# Fitting a minibinder to an NlpE-like protein

How does a small protein cover a surface where greasy and charged groups lie side by side? The target, an NlpE-like protein from Flavobacteriaceae, presents strands that mix hydrophobic and polar residues, bordered by loops carrying several charges. Burying hydrocarbon is generally favorable, but a polar group that gives up its water needs a new partner. Here a 64-residue minibinder meets that surface with strands of its own.

All structures and outcomes below are computed rather than measured, and real binding may differ.

Target sequence: MKNLVLLFSSILLGFCSCNKNDDAPAPPITAENTFSCNIDGELFIPKDYGGFIPLHGYLINILEDNSWIITLGNEHNTLYLFIKKIDHTGKYKVFSSDGDQDFLYDENTVIELRDRANNIEYSSITGSENIDVLSFTSGEKLILKFDKIVLESTTNPNEIITLTNGKLNINKETLNKD

Starting binder: LEIIIEPNKVKFIEDVTIDGKNYRIVITITKASDTQLLVVIEIFDLDDNARVIYEDQFVLEIPQ

Computed backbone of the complex, before any changes:
Amino acid sequence: MKNLVLLFSSILLGFCSCNKNDDAPAPPITAENTFSCNIDGELFIPKDYGGFIPLHGYLINILEDNSWIITLGNEHNTLYLFIKKIDHTGKYKVFSSDGDQDFLYDENTVIELRDRANNIEYSSITGSENIDVLSFTSGEKLILKFDKIVLESTTNPNEIITLTNGKLNINKETLNKD
Amino acid sequence: LEIIIEPNKVKFIEDVTIDGKNYRIVITITKASDTQLLVVIEIFDLDDNARVIYEDQFVLEIPQ
């Protein structure tokens, strides 16, 4: 009886992808079509918000050169990631942004955040901070992370906000289906 | 209707009152590349601290 139970257990592990997910090598840094980070230590997760006409938590546009325009929203905040011309894995340096979604003029990677509750806009500053692209398929898939990004208020430079522990996994083929 | 024109961006701003409530509609059209425009549509609730109640965005191709 013991040998048969061990054999069944081994077979079940071999055939069941759900069990394999529990014991498998680490998945991509986050589930497909998700983003999370901390904003000054508080968890930020995009989700649909609004009434009859909802705001989509994930609005993603990809240009012909594989620049990604990533808009991530919830009830309180909208986070914008513009990642220019993704053509390799590795680090993309974060540069200053002028705010008001002017990131498209800079041939650089920039980040902006709108605090909708307080009506404050924050934008990235040039420093040593990076977004780390872990994998991509041009026009279709992107997995990235970032450790720490500092943003400044566009109207009051003494006000800063810090993003930490950022993780994105997007598949445009399955995102917001229907 | 207010129209703000910059070298690579045009912003259209229209304030409307519907059923006694005040809204601002903002359409921003930005040249995203030599061949593509990004359109961003936002609606703000002016009676609730200009809170965004609608946002959409999409890419248009520039005809050659």

Each mutant is made from the running best and compared with it, beginning with the starting binder.

## Strand 4 and the flanking strand 5

The first mutant is Q36H. Its predicted outcome is a loss of affinity. On binder strand 4, Gln36 lies against target Leu63 and Glu64 and hydrogen-bonds to the Glu64 backbone. With histidine, the model cannot place the binder reliably, so there are no new contacts to inspect. The ring plausibly fails to reproduce the reach and geometry of the flexible amide. Gln36 stays.

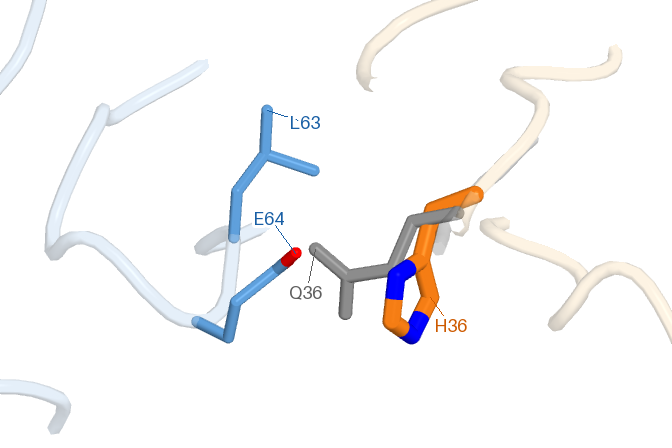
Q36H beside target Leu63 and Glu64, with the old side chain in gray, the new one in orange and target residues in blue. Throughout, dashed lines are the polar contacts of just the one model drawn; only those that persist from model to model count as bonds in the text.

With R51I, the modelled complex holds about as well as before. Arg51, on binder strand 5, only grazes target Tyr49, and isoleucine only grazes target Arg116. Binder Tyr54 adds a contact with target Leu55. One marginal side chain seems to have replaced another, and the mutation is not kept.

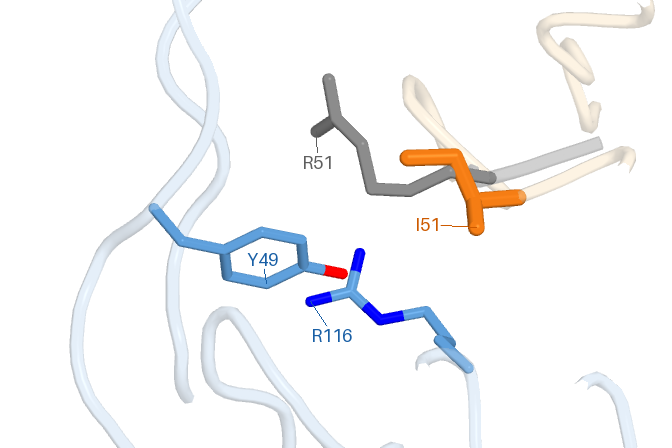
R51I, shown with target Tyr49 and Arg116.

By the model's reckoning, the Q36G mutant is a weaker binder than the running best. Glycine removes the side chain that covers target Leu63 and bonds to the Glu64 backbone, and again no dependable bound arrangement emerges. Glycine can also loosen a strand, but since histidine fares poorly too, losing glutamine's interactions is the simpler inference. The starting design remains the running best.

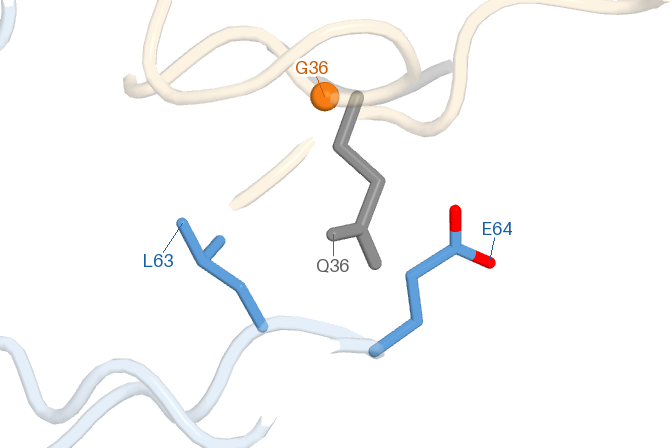
Q36G next to target Leu63 and Glu64.

With the running best as the baseline, D56W leaves predicted affinity about level. Both aspartate and tryptophan at this strand 5 position merely brush target Leu59. The binder shifts, gaining hydrogen bonds to target Asn119 and Thr78 among other changes, while its Leu38 loses touch with target Asn61. A large ring presumably offers little unless it finds a surface to cover. Asp56 is retained.

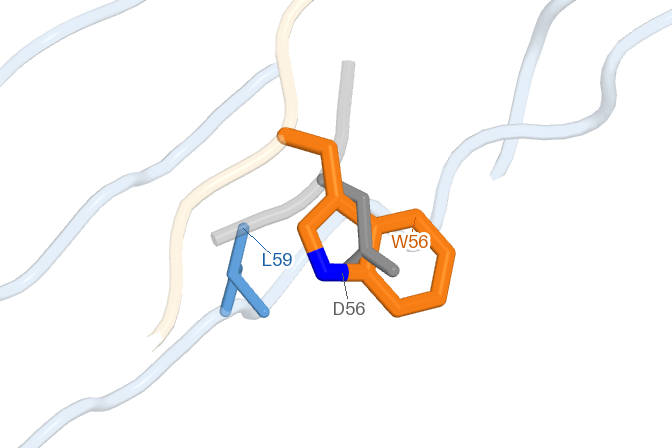
D56W near target Leu59.

Consider A50F, which tends to leave modelled binding alone. Binder Ala50 has no persistent partner on the target, and phenylalanine just reaches target Asn119. Binder Arg51, Val52 and Glu55 settle against target Arg116, Arg114 and Tyr80, respectively, yet these extra contacts bring no clear advantage. The mutation is set aside.

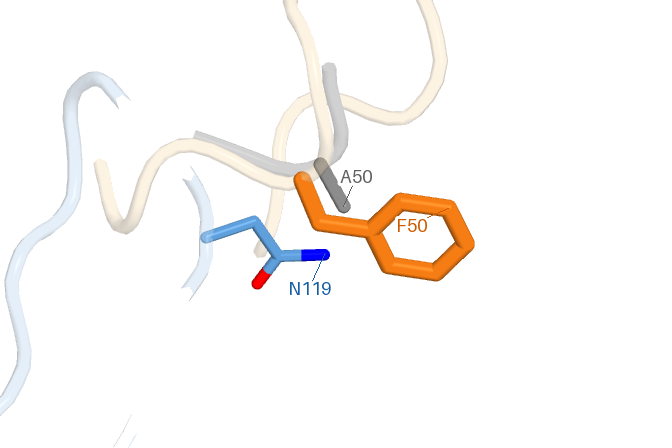
A50F, with target Asn119 drawn.

Given V40R, the model expects improved binding. Val40, on binder strand 4, hardly reaches target Gln101, whereas the longer arginine rests against it. The binder repositions: its Lys9 meets target Asp102, its Val52 meets target Arg114, and its Asn49 makes a backbone hydrogen bond to target Asn119. These gains apparently outweigh both the like charge now near target Arg114 and a lost contact between binder Leu38 and target Asn61. V40R becomes the running best.

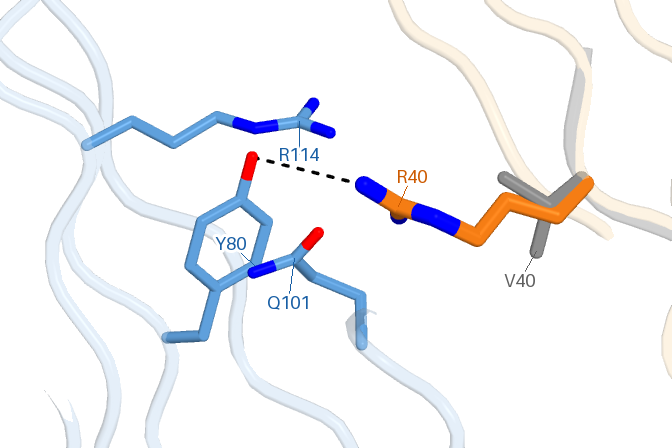
V40R among target Tyr80, Gln101 and Arg114, with the old binder overlaid on the new pose.

## Along strand 5, with a look at strand 2

Next comes Q57E, and the predicted outcome is a loss of affinity. In the running best, the side chain of binder Gln57 hydrogen-bonds to target Asn61 and Thr71. Glutamate keeps only a backbone bond to Asn61, and binder Lys9 loses its salt bridge to target Asp100 and its packing against Asp102. An amide both donates and accepts hydrogen bonds, while a carboxylate only accepts them and is harder to strip of water. That probably matters more than their similar shapes. Gln57 stays.

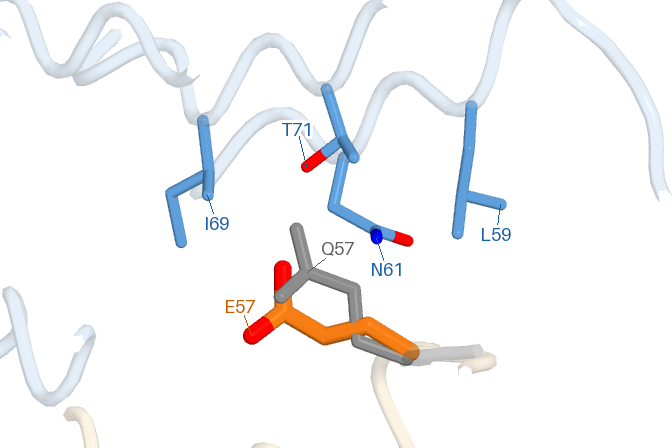
Q57E facing target Leu59, Asn61, Ile69 and Thr71.

After V52D, the complex is predicted to stay about as stable as before. Binder Val52 sits against target Arg114 and Arg116, and aspartate preserves those contacts while forming salt bridges to both. However, binder Glu55 loses its own bridge to Arg114 and its hold on target Thr78. The two acids may compete for one arginine, so the gain is paid for nearby. Val52 is retained.

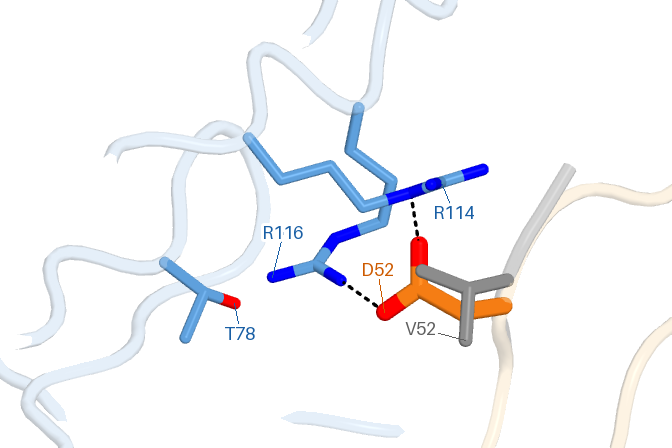
V52D with target Thr78, Arg114 and Arg116.

The model judges the R51H mutant a weaker binder than the running best. Binder Arg51 by now leans on target Arg116. Histidine does the same and adds a hydrogen bond to that residue's backbone, so the contacts do not explain the decline. Nor can we assume that positive charge is required, since isoleucine is tolerated here in the starting design. The mutation is dropped.

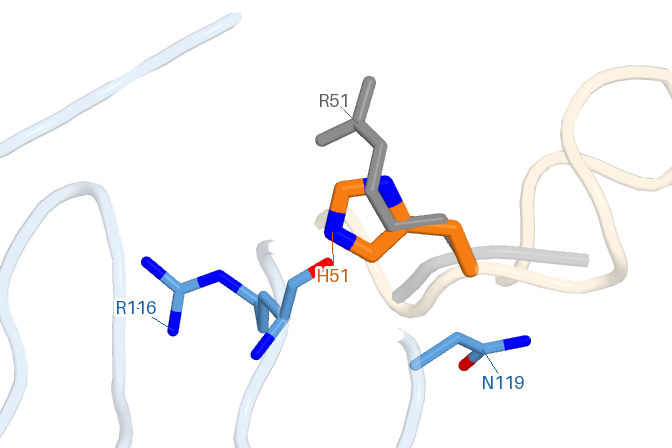
R51H beside target Arg116 and Asn119.

Relative to the running best, I13L keeps computed affinity near baseline. Neither isoleucine nor leucine at this position on binder strand 2 makes lasting contact with the target. Exchanging similar hydrocarbons away from the interface presumably changes little that the target encounters, and Ile13 remains.

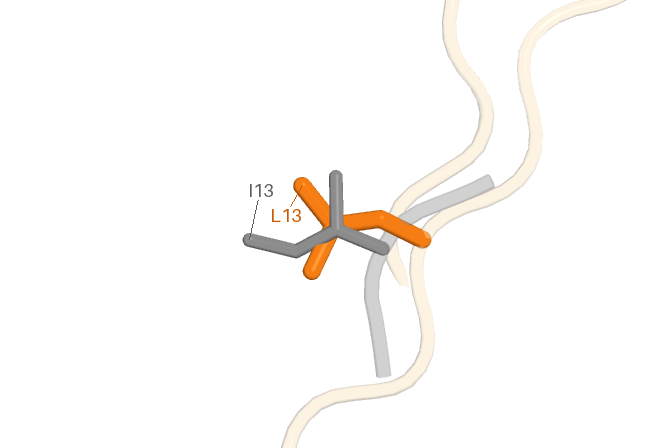
I13L, with no target residue close enough to be drawn.

Take F58Q, which leaves predicted binding much as it is. Binder residue 58 only skims target Asn61, whether it carries a ring or an amide. Side chains alternate between the faces of a strand, which may be why this position tolerates a large chemical change right beside the sensitive Gln57. The running best still carries V40R alone.

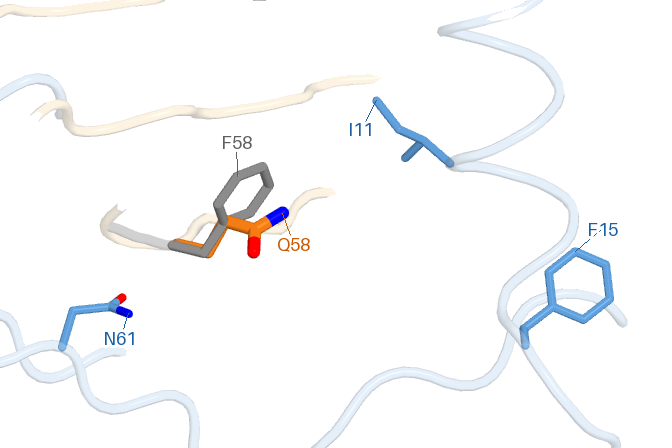
F58Q with target Ile11, Phe15 and Asn61.

## Across the face of strands 3, 4 and 5

Given L38F, the model expects binding to improve. Leu38, on binder strand 4, nestles against target Ile69 and Leu104, and phenylalanine keeps both partners. Its broader ring may fill this hydrophobic patch more completely. Binder Gln57 also gains hydrogen bonds to the backbones of target Leu59 and Ile69, so some of the benefit could be indirect, although binder Arg51 comes near the like charge of target Arg116. The running best is now L38F+V40R.

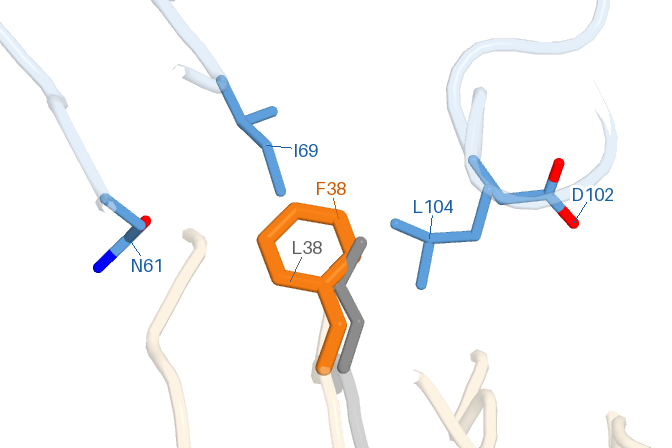
L38F among target Asn61, Ile69, Asp102 and Leu104.

For E55R, the predicted outcome is a loss of affinity. Glu55, on binder strand 5, touches and hydrogen-bonds to target Thr78 and Tyr80 while forming a salt bridge with Arg114. Arginine still bonds to Thr78 and reaches target Leu59, but gives up Tyr80 and the bridge, and brings positive charge near target Arg116. This basic part of the target appears to suit an acid better. Glu55 stays.

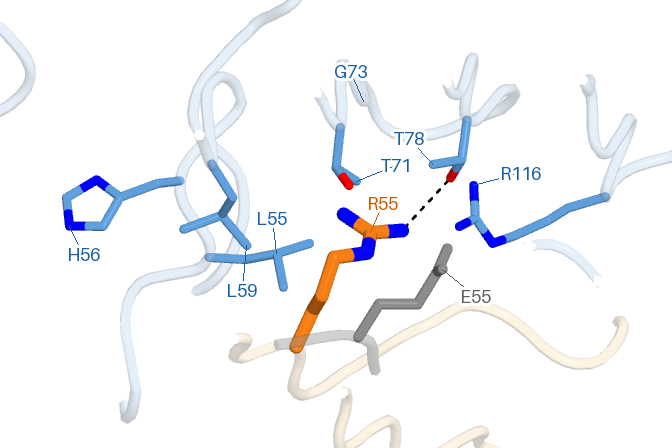
E55R and surrounding target residues, including Leu59, Thr78 and Arg116.

Owing to R40V, the modelled complex weakens. This reversion restores valine with binder Phe38 now present. Valine still contacts target Gln101 but cannot make the hydrogen bond that arginine offers to its backbone in this design. Binder Lys9 also loses packing against target Asp102, and binder Glu55 lets go of target Thr78. Removing the like charge near target Arg114 and gaining a bridge from binder Lys11 to target Asp100 evidently do not compensate. Arg40, favored in both backgrounds, is kept.

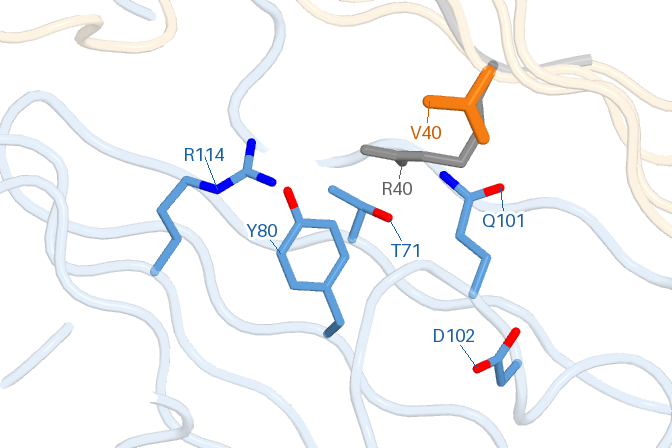
R40V with target Thr71, Tyr80, Gln101, Asp102 and Arg114.

By the model's estimate, the E55D mutant binds more weakly than the running best. Aspartate has the charge of binder Glu55 but is one methylene shorter. It keeps the hydrogen bond to target Tyr80 and loses Thr78 and Arg114, while binder Gln57 gives up side-chain hydrogen bonds to the target. Together with E55R, this suggests that position 55 needs reach as well as negative charge. The mutation is not kept.

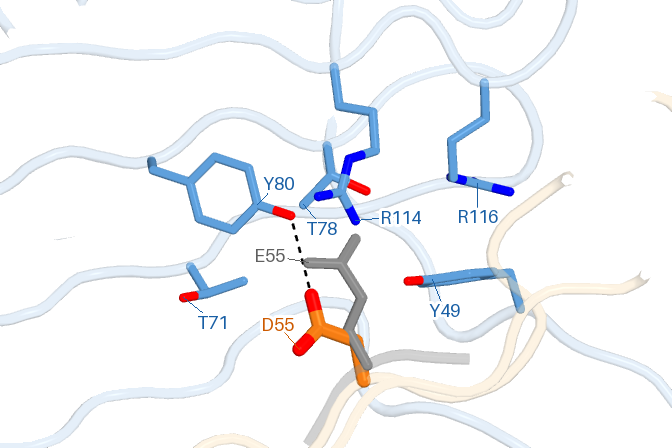
E55D and nearby target residues, including Thr78, Tyr80 and Arg114.

Against the running best, A32Q raises predicted affinity for the target. Ala32, on binder strand 3, touches target Leu63 and Leu104. Glutamine keeps Leu63 and trades the Leu104 contact for a hydrogen bond to the backbone of target Asp102. Binder Lys9 now rests on Leu104, and binder Thr30 on Asp102. The longer side chain seems to link a target strand to the nearby loop, offering hydrocarbon to one and an amide to the other. A32Q is carried forward.

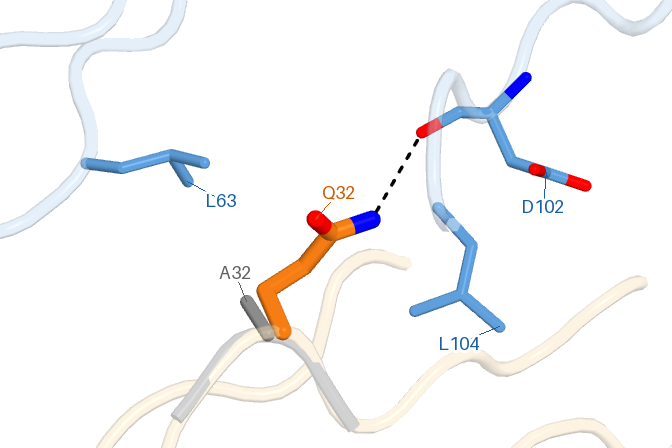
A32Q with target Leu63, Asp102 and Leu104.

## The interface as a whole

The overall best design is A32Q+L38F+V40R. It is predicted to bind far better than the starting design, and its interface is modelled with confidence.

Final binder: LEIIIEPNKVKFIEDVTIDGKNYRIVITITKQSDTQLFVRIEIFDLDDNARVIYEDQFVLEIPQ

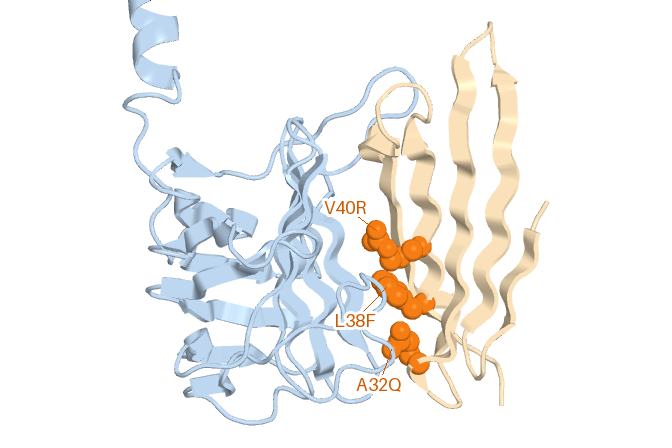
The final complex, with the target in pale blue, the binder in pale orange and the side chains changed by A32Q+L38F+V40R as orange spheres.

The predictions favor side chains long enough to engage the target loop from Asp100 to Tyr105. On the binder, that means glutamine at 32 to bond with the loop's backbone, phenylalanine at 38 to cover target Ile69 beside the loop, and arginine at 40 to lie against target Gln101. Binder Lys9 pairs with the loop's acids, although no mutant tests it directly.

They also favor precisely matched polar groups: binder Gln36 against target Leu63 and the Glu64 backbone, binder Gln57 at target Asn61 and Thr71, and binder Glu55 spanning target Thr78, Tyr80 and Arg114. The substitutions tried at binder positions 13, 50, 52, 56 and 58 make little predicted difference.

The changes to avoid, according to the model, are histidine or glycine at 36, a return to valine at 40, histidine at 51, a shorter acid or a reversed charge at 55, and glutamate at 57. A new salt bridge or hydrogen bond is best judged together with whatever it costs the neighboring residues.